# Nanobody variants against a Cellulomonas AraC effector-binding domain

The starting design is a nanobody that sits over a loop of its target, an AraC effector-binding domain-containing protein from Cellulomonas.

Target: MVRTTVVPVVVDRPAVPYVGITASVTPGTFARAAGGFPELFAWLTAHSLHPAGPPFFRYDVVDPERGMVVEAGVPLSEAVHWTDGGVVTGVLPAGRYAVTSHVGPPDELVQVTAGMQAWAAAEGLRFDRWDTPEGEAWGCRLELQLTDPLVEPEMARWETQLALRLADDEPAAGTGGDLGDTGLL

Starting design: QLQLVESGGGLVQAGGSLRLSCTASGFALYMGWFRQGPGKEREFVASIYRYFSFTYYADSVKGRFTISRDNAKNTLYLQMNSLKSEDTAVYYCAADGDGFYNDGPLSEENNYWGKGTRVTVSS

Numbering runs sequentially along each chain, without an antibody scheme. All structures and binding changes come from a computational model, not from measurement.

Along the target's His50–Pro55 loop, binder Tyr30 and Tyr49 hydrogen-bond to the backbone of Pro51 and Gly53, respectively. Binder Leu29, Tyr51, Tyr56, Phe100 and Pro105 rest against the same loop. Binder Tyr49, Phe52 and Phe54 meet Phe41 on a target helix, and the Phe52 backbone bonds to target Asp148.

Each trial modifies the best design so far, called the reference, and only improvements carry forward.

## 1. Leucine 29 to tyrosine

With leucine 29 to tyrosine, the binder is predicted to underperform the reference. Leu29 lies against target Gly53, whereas the variant has no reliable placement. A large ring may not fit so near the loop's backbone.

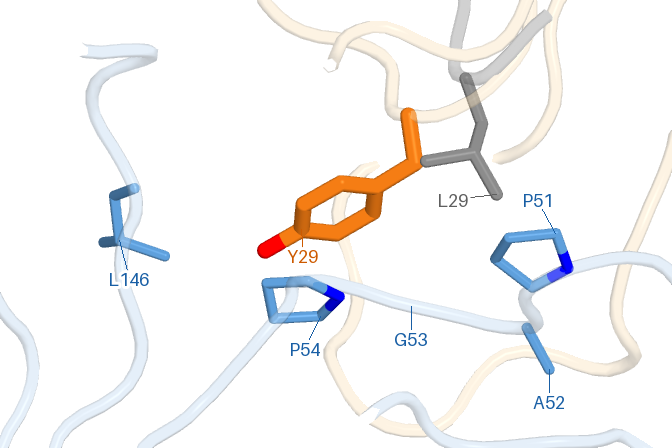
Leucine 29 to tyrosine near target Gly53 and Pro54, with the old side chain gray, the new one orange and target residues blue. Here and below, any dashes link polar atoms that lie close in one sampled model; the text follows the consensus of the predictions, so the two can differ.

## 2. Tyrosine 30 to methionine, phenylalanine 100 to leucine

Once both swaps are introduced, predicted binding weakens. In the reference, Tyr30 bonds to target Pro51 and Phe100 touches target Ala52. Losing the tyrosine's bond is a plausible cost, but the new pose is uncertain and either swap could be responsible.

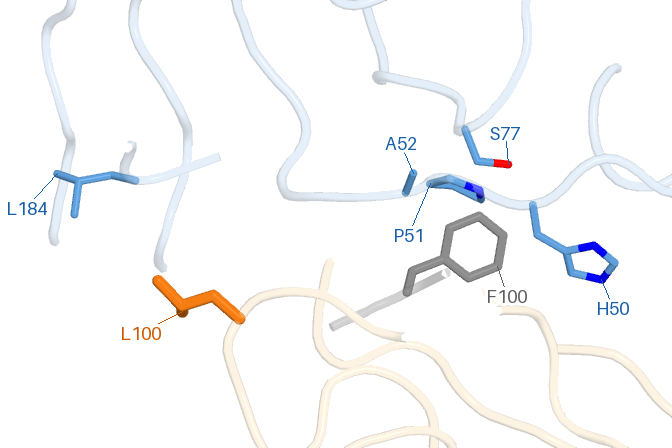
Phenylalanine 100 to leucine, overlaid on the earlier pose near target Pro51 and Ala52.

## 3. Phenylalanine 100 to tyrosine, asparagine 102 to serine

This variant is expected to bind more avidly than the reference, and replaces it. Position 100 moves from target Ala52 to Pro54 and Leu146. Where Asn102 only grazed target Glu78, Ser102 makes a backbone-to-backbone hydrogen bond with target Ala52. A smaller side chain may let the main chains approach, though neither swap is tested alone.

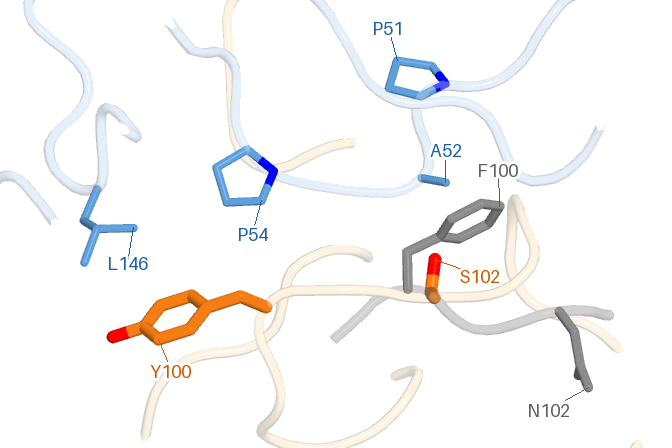
Phenylalanine 100 to tyrosine and asparagine 102 to serine near target Ala52, Pro54 and Leu146, with the old binder overlaid on the new pose.

## 4. Tyrosine 30 to proline, tyrosine 100 to glycine

Summary for this pair: a large predicted setback. The swaps remove rings that rest on target Pro51, Pro54 and Leu146, and no dependable pose emerges. Proline restricts a backbone and glycine loosens it, so altered loop shapes may compound the lost packing.

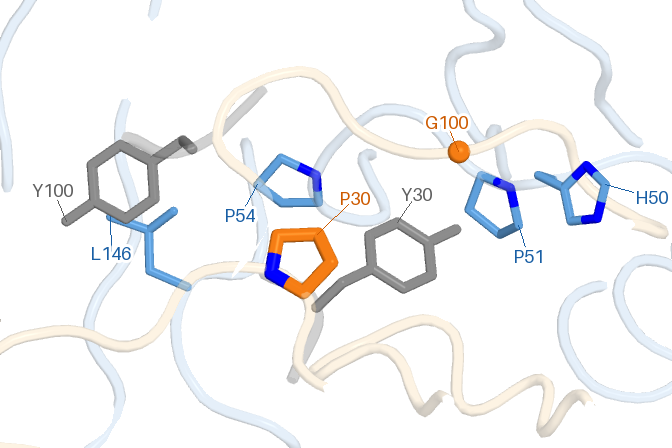
Tyrosine 30 to proline and tyrosine 100 to glycine, overlaid on the earlier pose near target Pro51, Pro54 and Leu146.

## 5. Leucine 29 to threonine, proline 105 to histidine

The computed binding verdict is roughly steady, so the reference stays. Leu29 covers target Ala52 and Gly53, while Thr29 only brushes Gly53. His105 gives up the proline's contact with target His50. These contacts may be minor, or offset by binder Tyr51 newly reaching target Gly53.

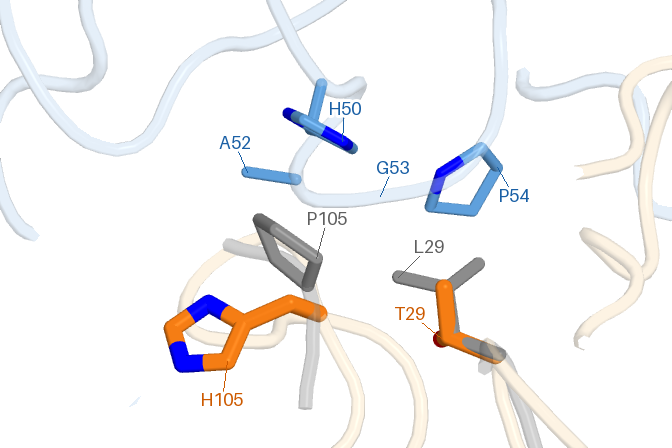
Leucine 29 to threonine and proline 105 to histidine beside target His50, Ala52 and Gly53.

## 6. Tyrosine 30 to valine, tyrosine 101 to serine

Assessed with these swaps, the binder falls far below the reference in the model. Tyr101 spans target Gly53, Pro54 and Pro75, a surface serine is probably too small to cover, and valine has no hydroxyl to offer target Pro51. The variant cannot be placed reliably, so both explanations remain inferences.

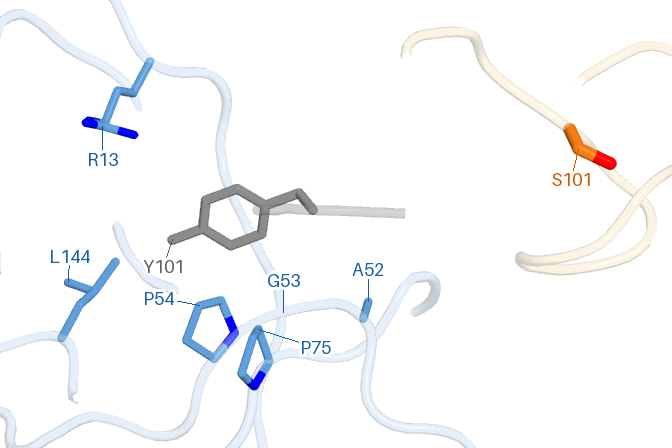
Tyrosine 101 to serine, overlaid on the earlier pose near target Gly53, Pro54 and Pro75.

## 7. Phenylalanine 52 to tryptophan, tyrosine 56 to asparagine

Once these swaps are in, predicted binding tightens, and both carry forward. Trp52 keeps target Phe37, Phe41 and Leu150, trades Pro55 for Pro38, and regains the starting design's backbone bond to Asp148. Asn56 largely withdraws from target His50. The broader ring may suit this hydrophobic patch, although the gain belongs to the pair.

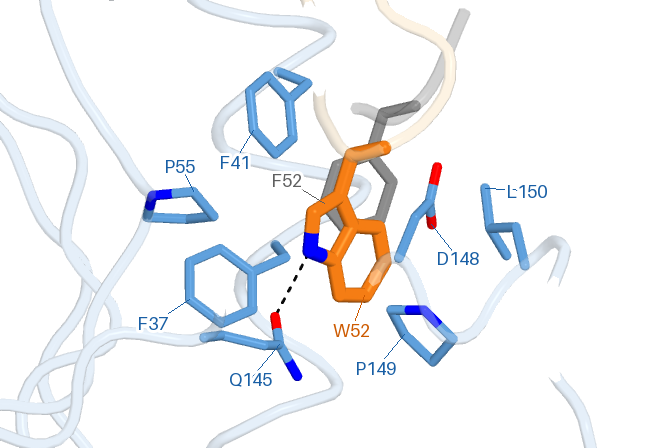
Phenylalanine 52 to tryptophan among target Phe37, Phe41, Asp148 and Leu150.

## 8. Tyrosine 30 to alanine, serine 102 to alanine

The double alanine variant is expected to bind far less avidly than the reference. Tyr30 and Ser102 bond to the backbone of neighboring target residues, Pro51 and Ala52. Alanine could in principle keep Ser102's main-chain bond, which casts suspicion on position 30, but there is no trustworthy pose to check.

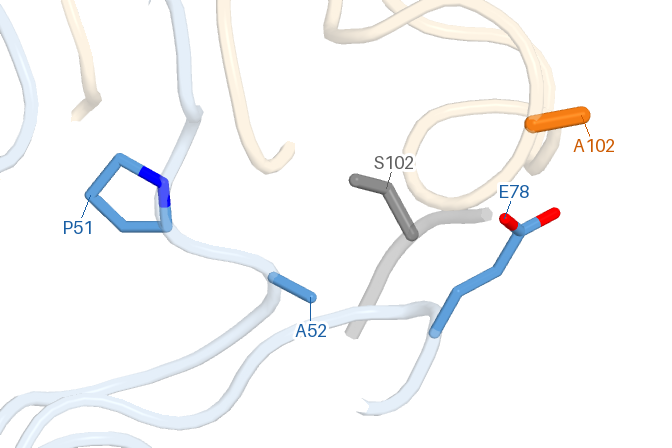
Serine 102 to alanine, overlaid on the earlier pose near target Pro51, Ala52 and Glu78.

## 9. Tryptophan 52 to proline

Summary for tryptophan 52 to proline: a predicted improvement, and the new reference. Pro52 leaves target Phe37 and Phe41 and lies against Asp148 and Val151. Elsewhere, binder Phe27 reaches target Leu146, binder Arg50 bonds to that residue's backbone, and binder Leu29 meets target Pro54. Binder Tyr51 releases both of those target residues.

Proline probably reshapes or stiffens its loop, repositioning its neighbors. A small residue may thus outdo a large one through contacts made elsewhere.

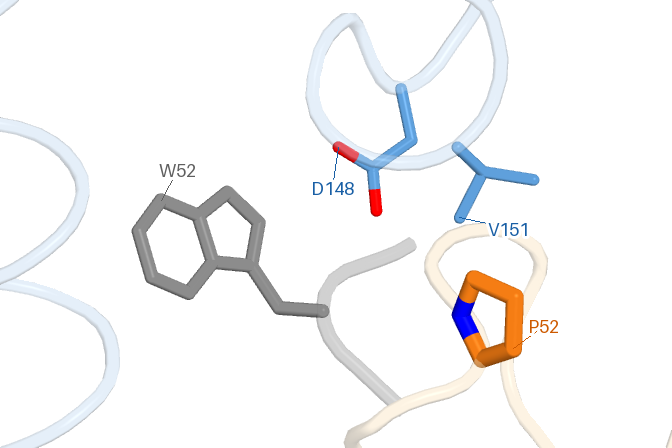
Tryptophan 52 to proline near target Asp148 and Val151, with the old binder overlaid on the new pose.

## 10. Tyrosine 30 to glutamate, proline 105 to leucine

The modelled binding verdict is much worsened. Glu30 bonds to target His50 instead of the Pro51 backbone, and Leu105 loses the proline's hold on His50. Binder Tyr51 also loses its bonds to the backbone of target Gln145 and Thr147. The new hydrogen bond apparently does not repay these losses.

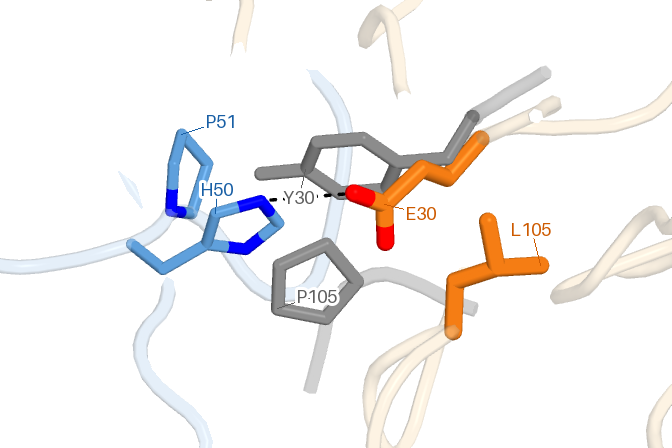
Tyrosine 30 to glutamate and proline 105 to leucine beside target His50 and Pro51.

## 11. Phenylalanine 54 to leucine, serine 102 to alanine

With this pair, the binder is predicted to trail the reference by a wide margin. Phe54 sits on target Phe41, Leu44 and Pro51, and Ser102 bonds to target Ala52. The variant's placement is uncertain, and the contacts do not explain why such mild swaps cost so much.

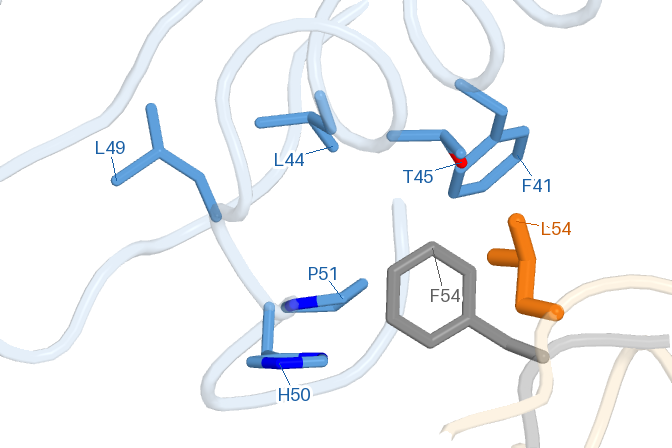
Phenylalanine 54 to leucine near target Phe41, Leu44 and Pro51.

## 12. Tyrosine 51 to asparagine, phenylalanine 54 to histidine

Once both are introduced, the design becomes a far weaker binder in the model. Tyr51 lies against target Phe41, Pro55, Thr147 and Asp148 while bonding to the backbone of Gln145 and Thr147. No convincing pose results, but smaller, more polar residues at both positions probably cover the surface around target Phe41 poorly.

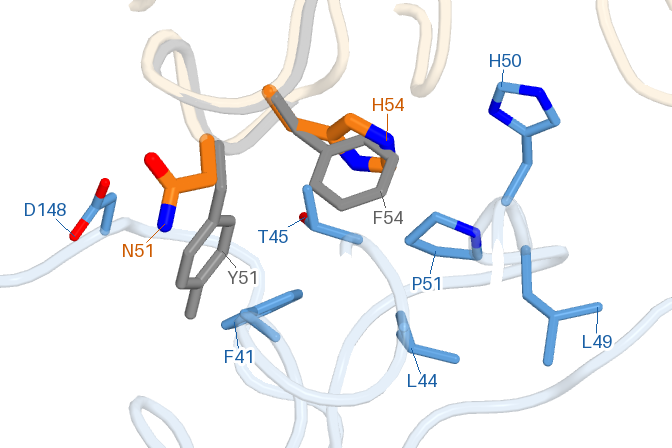
Tyrosine 51 to asparagine and phenylalanine 54 to histidine, overlaid on the earlier pose near target Phe41, Leu44 and Asp148.

## 13. Tyrosine 51 to leucine, tyrosine 100 to tryptophan

This binder is predicted to hold the target far less avidly than the reference. Leucine keeps position 51 hydrophobic but cannot make side-chain hydrogen bonds. Tyr100 now rests on target Arg13 and Leu144, where tryptophan may be too bulky. With the new pose unresolved, either could matter.

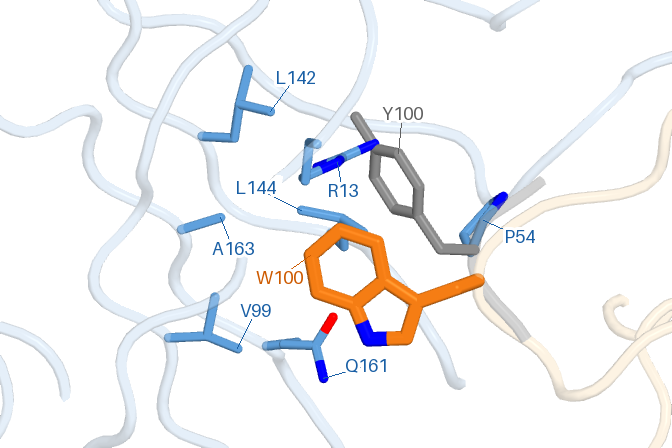
Tyrosine 100 to tryptophan near target Arg13, Leu144 and Gln161.

## 14. Tyrosine 51 to lysine, tyrosine 100 to threonine

Summary for these swaps: a severe computed setback. Lysine would bring a charge beside target Phe41 and Pro55, and threonine may be too short to reach target Arg13 and Leu144. Both readings rest on the reference, since the variant has no credible placement.

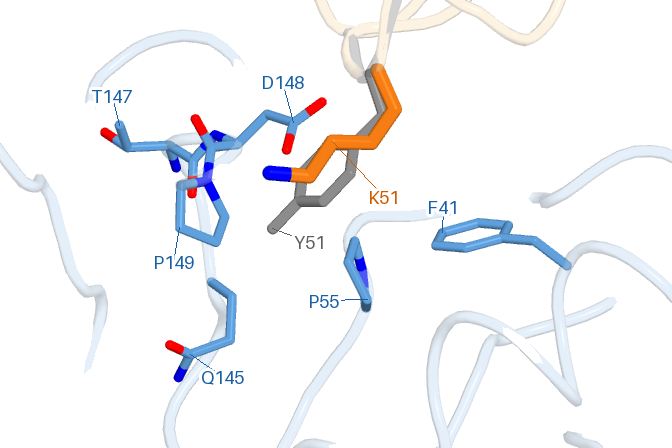
Tyrosine 51 to lysine, overlaid on the earlier pose near target Phe41, Pro55, Gln145 and Thr147.

## 15. Phenylalanine 54 to isoleucine, tyrosine 100 to methionine

The predicted binding verdict is improved, and the variant becomes the reference. Ile54 retains only target Phe41. Met100 leaves target Arg13, keeps Leu144 and adds Pro54, Leu146 and Gln161. Binder Arg50 gains a salt bridge to target Glu159, and binder Tyr101 picks up target Arg13. Flexible methionine may follow this surface better than a rigid ring, though its contribution is not isolated.

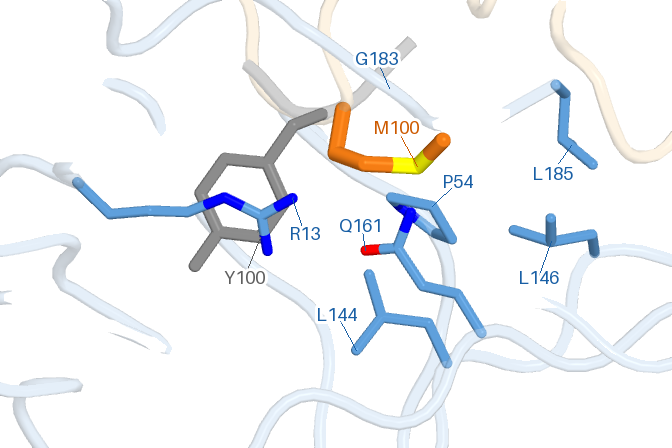
Tyrosine 100 to methionine among target Pro54, Leu144, Leu146 and Gln161.

## 16. Tyrosine 30 to aspartate, serine 102 to asparagine

Assessed with these swaps, the binder underperforms the reference in the model. Asn102 preserves the main-chain bond to target Ala52, but Asp30 loses target Pro51 and only skims His50. Binder Tyr51 also drops its bond to target Gln145. Position 30 looks the likelier cause.

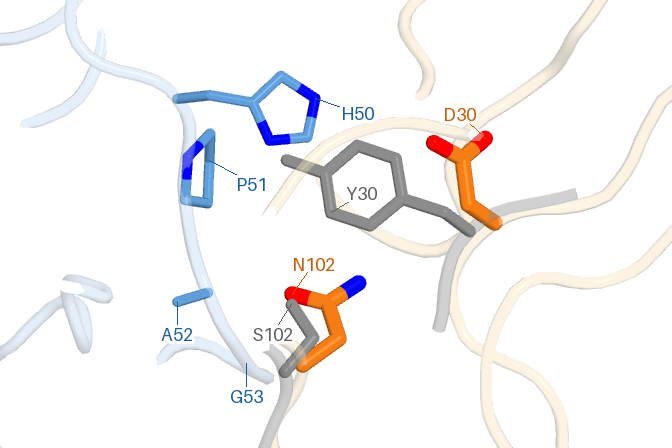
Tyrosine 30 to aspartate and serine 102 to asparagine beside target His50, Pro51 and Ala52.

## 17. Tyrosine 101 to arginine

Once tyrosine 101 becomes arginine, predicted binding is much weaker. Tyr101 nestles among target Arg13, Val16, Pro75 and Leu92, whereas Arg101 merely grazes target Ser77. The binder shifts, losing its Arg50 salt bridge and Met100's contacts with target Pro54 and Leu144. A positive charge probably suits this mostly hydrophobic patch poorly, especially beside target Arg13.

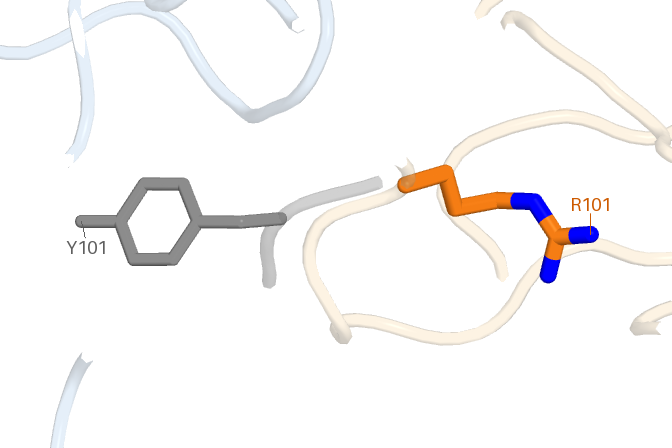
Tyrosine 101 to arginine, with the old binder overlaid on the new pose and no target residue near enough to draw.

## The final design and what the target favors

The best design comes from trial 15: QLQLVESGGGLVQAGGSLRLSCTASGFALYMGWFRQGPGKEREFVASIYRYPSITNYADSVKGRFTISRDNAKNTLYLQMNSLKSEDTAVYYCAADGDGMYSDGPLSEENNYWGKGTRVTVSS

It differs from the start at Pro52, Ile54, Asn56, Met100 and Ser102. It is predicted to bind far better, with a confidently modelled interface.

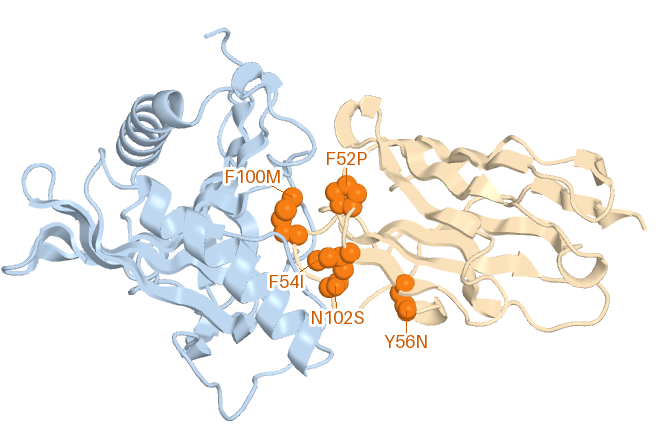
The final complex, with the target pale blue, the binder pale orange and side chains that differ from the start as orange spheres.

The predictions favor tyrosines at binder positions 30, 51 and 101. Tyr30 and Tyr51 combine packing with hydrogen bonds to the target backbone, while Tyr101 covers a largely nonpolar patch. Every variant replacing one fares worse, although only position 101 is tested alone. Binder Tyr49 and Arg50 supply further backbone bonds and the salt bridge, but are never varied.

Around these, the model favors proline at 52, hydrophobic isoleucine at 54 together with flexible methionine at 100, and serine at 102, whose main chain pairs with target Ala52. Positions 56 and 105 appear less demanding. The predictions argue against a bulky ring at 29, and above all against trading the tyrosines at 30, 51 or 101 for smaller or charged side chains.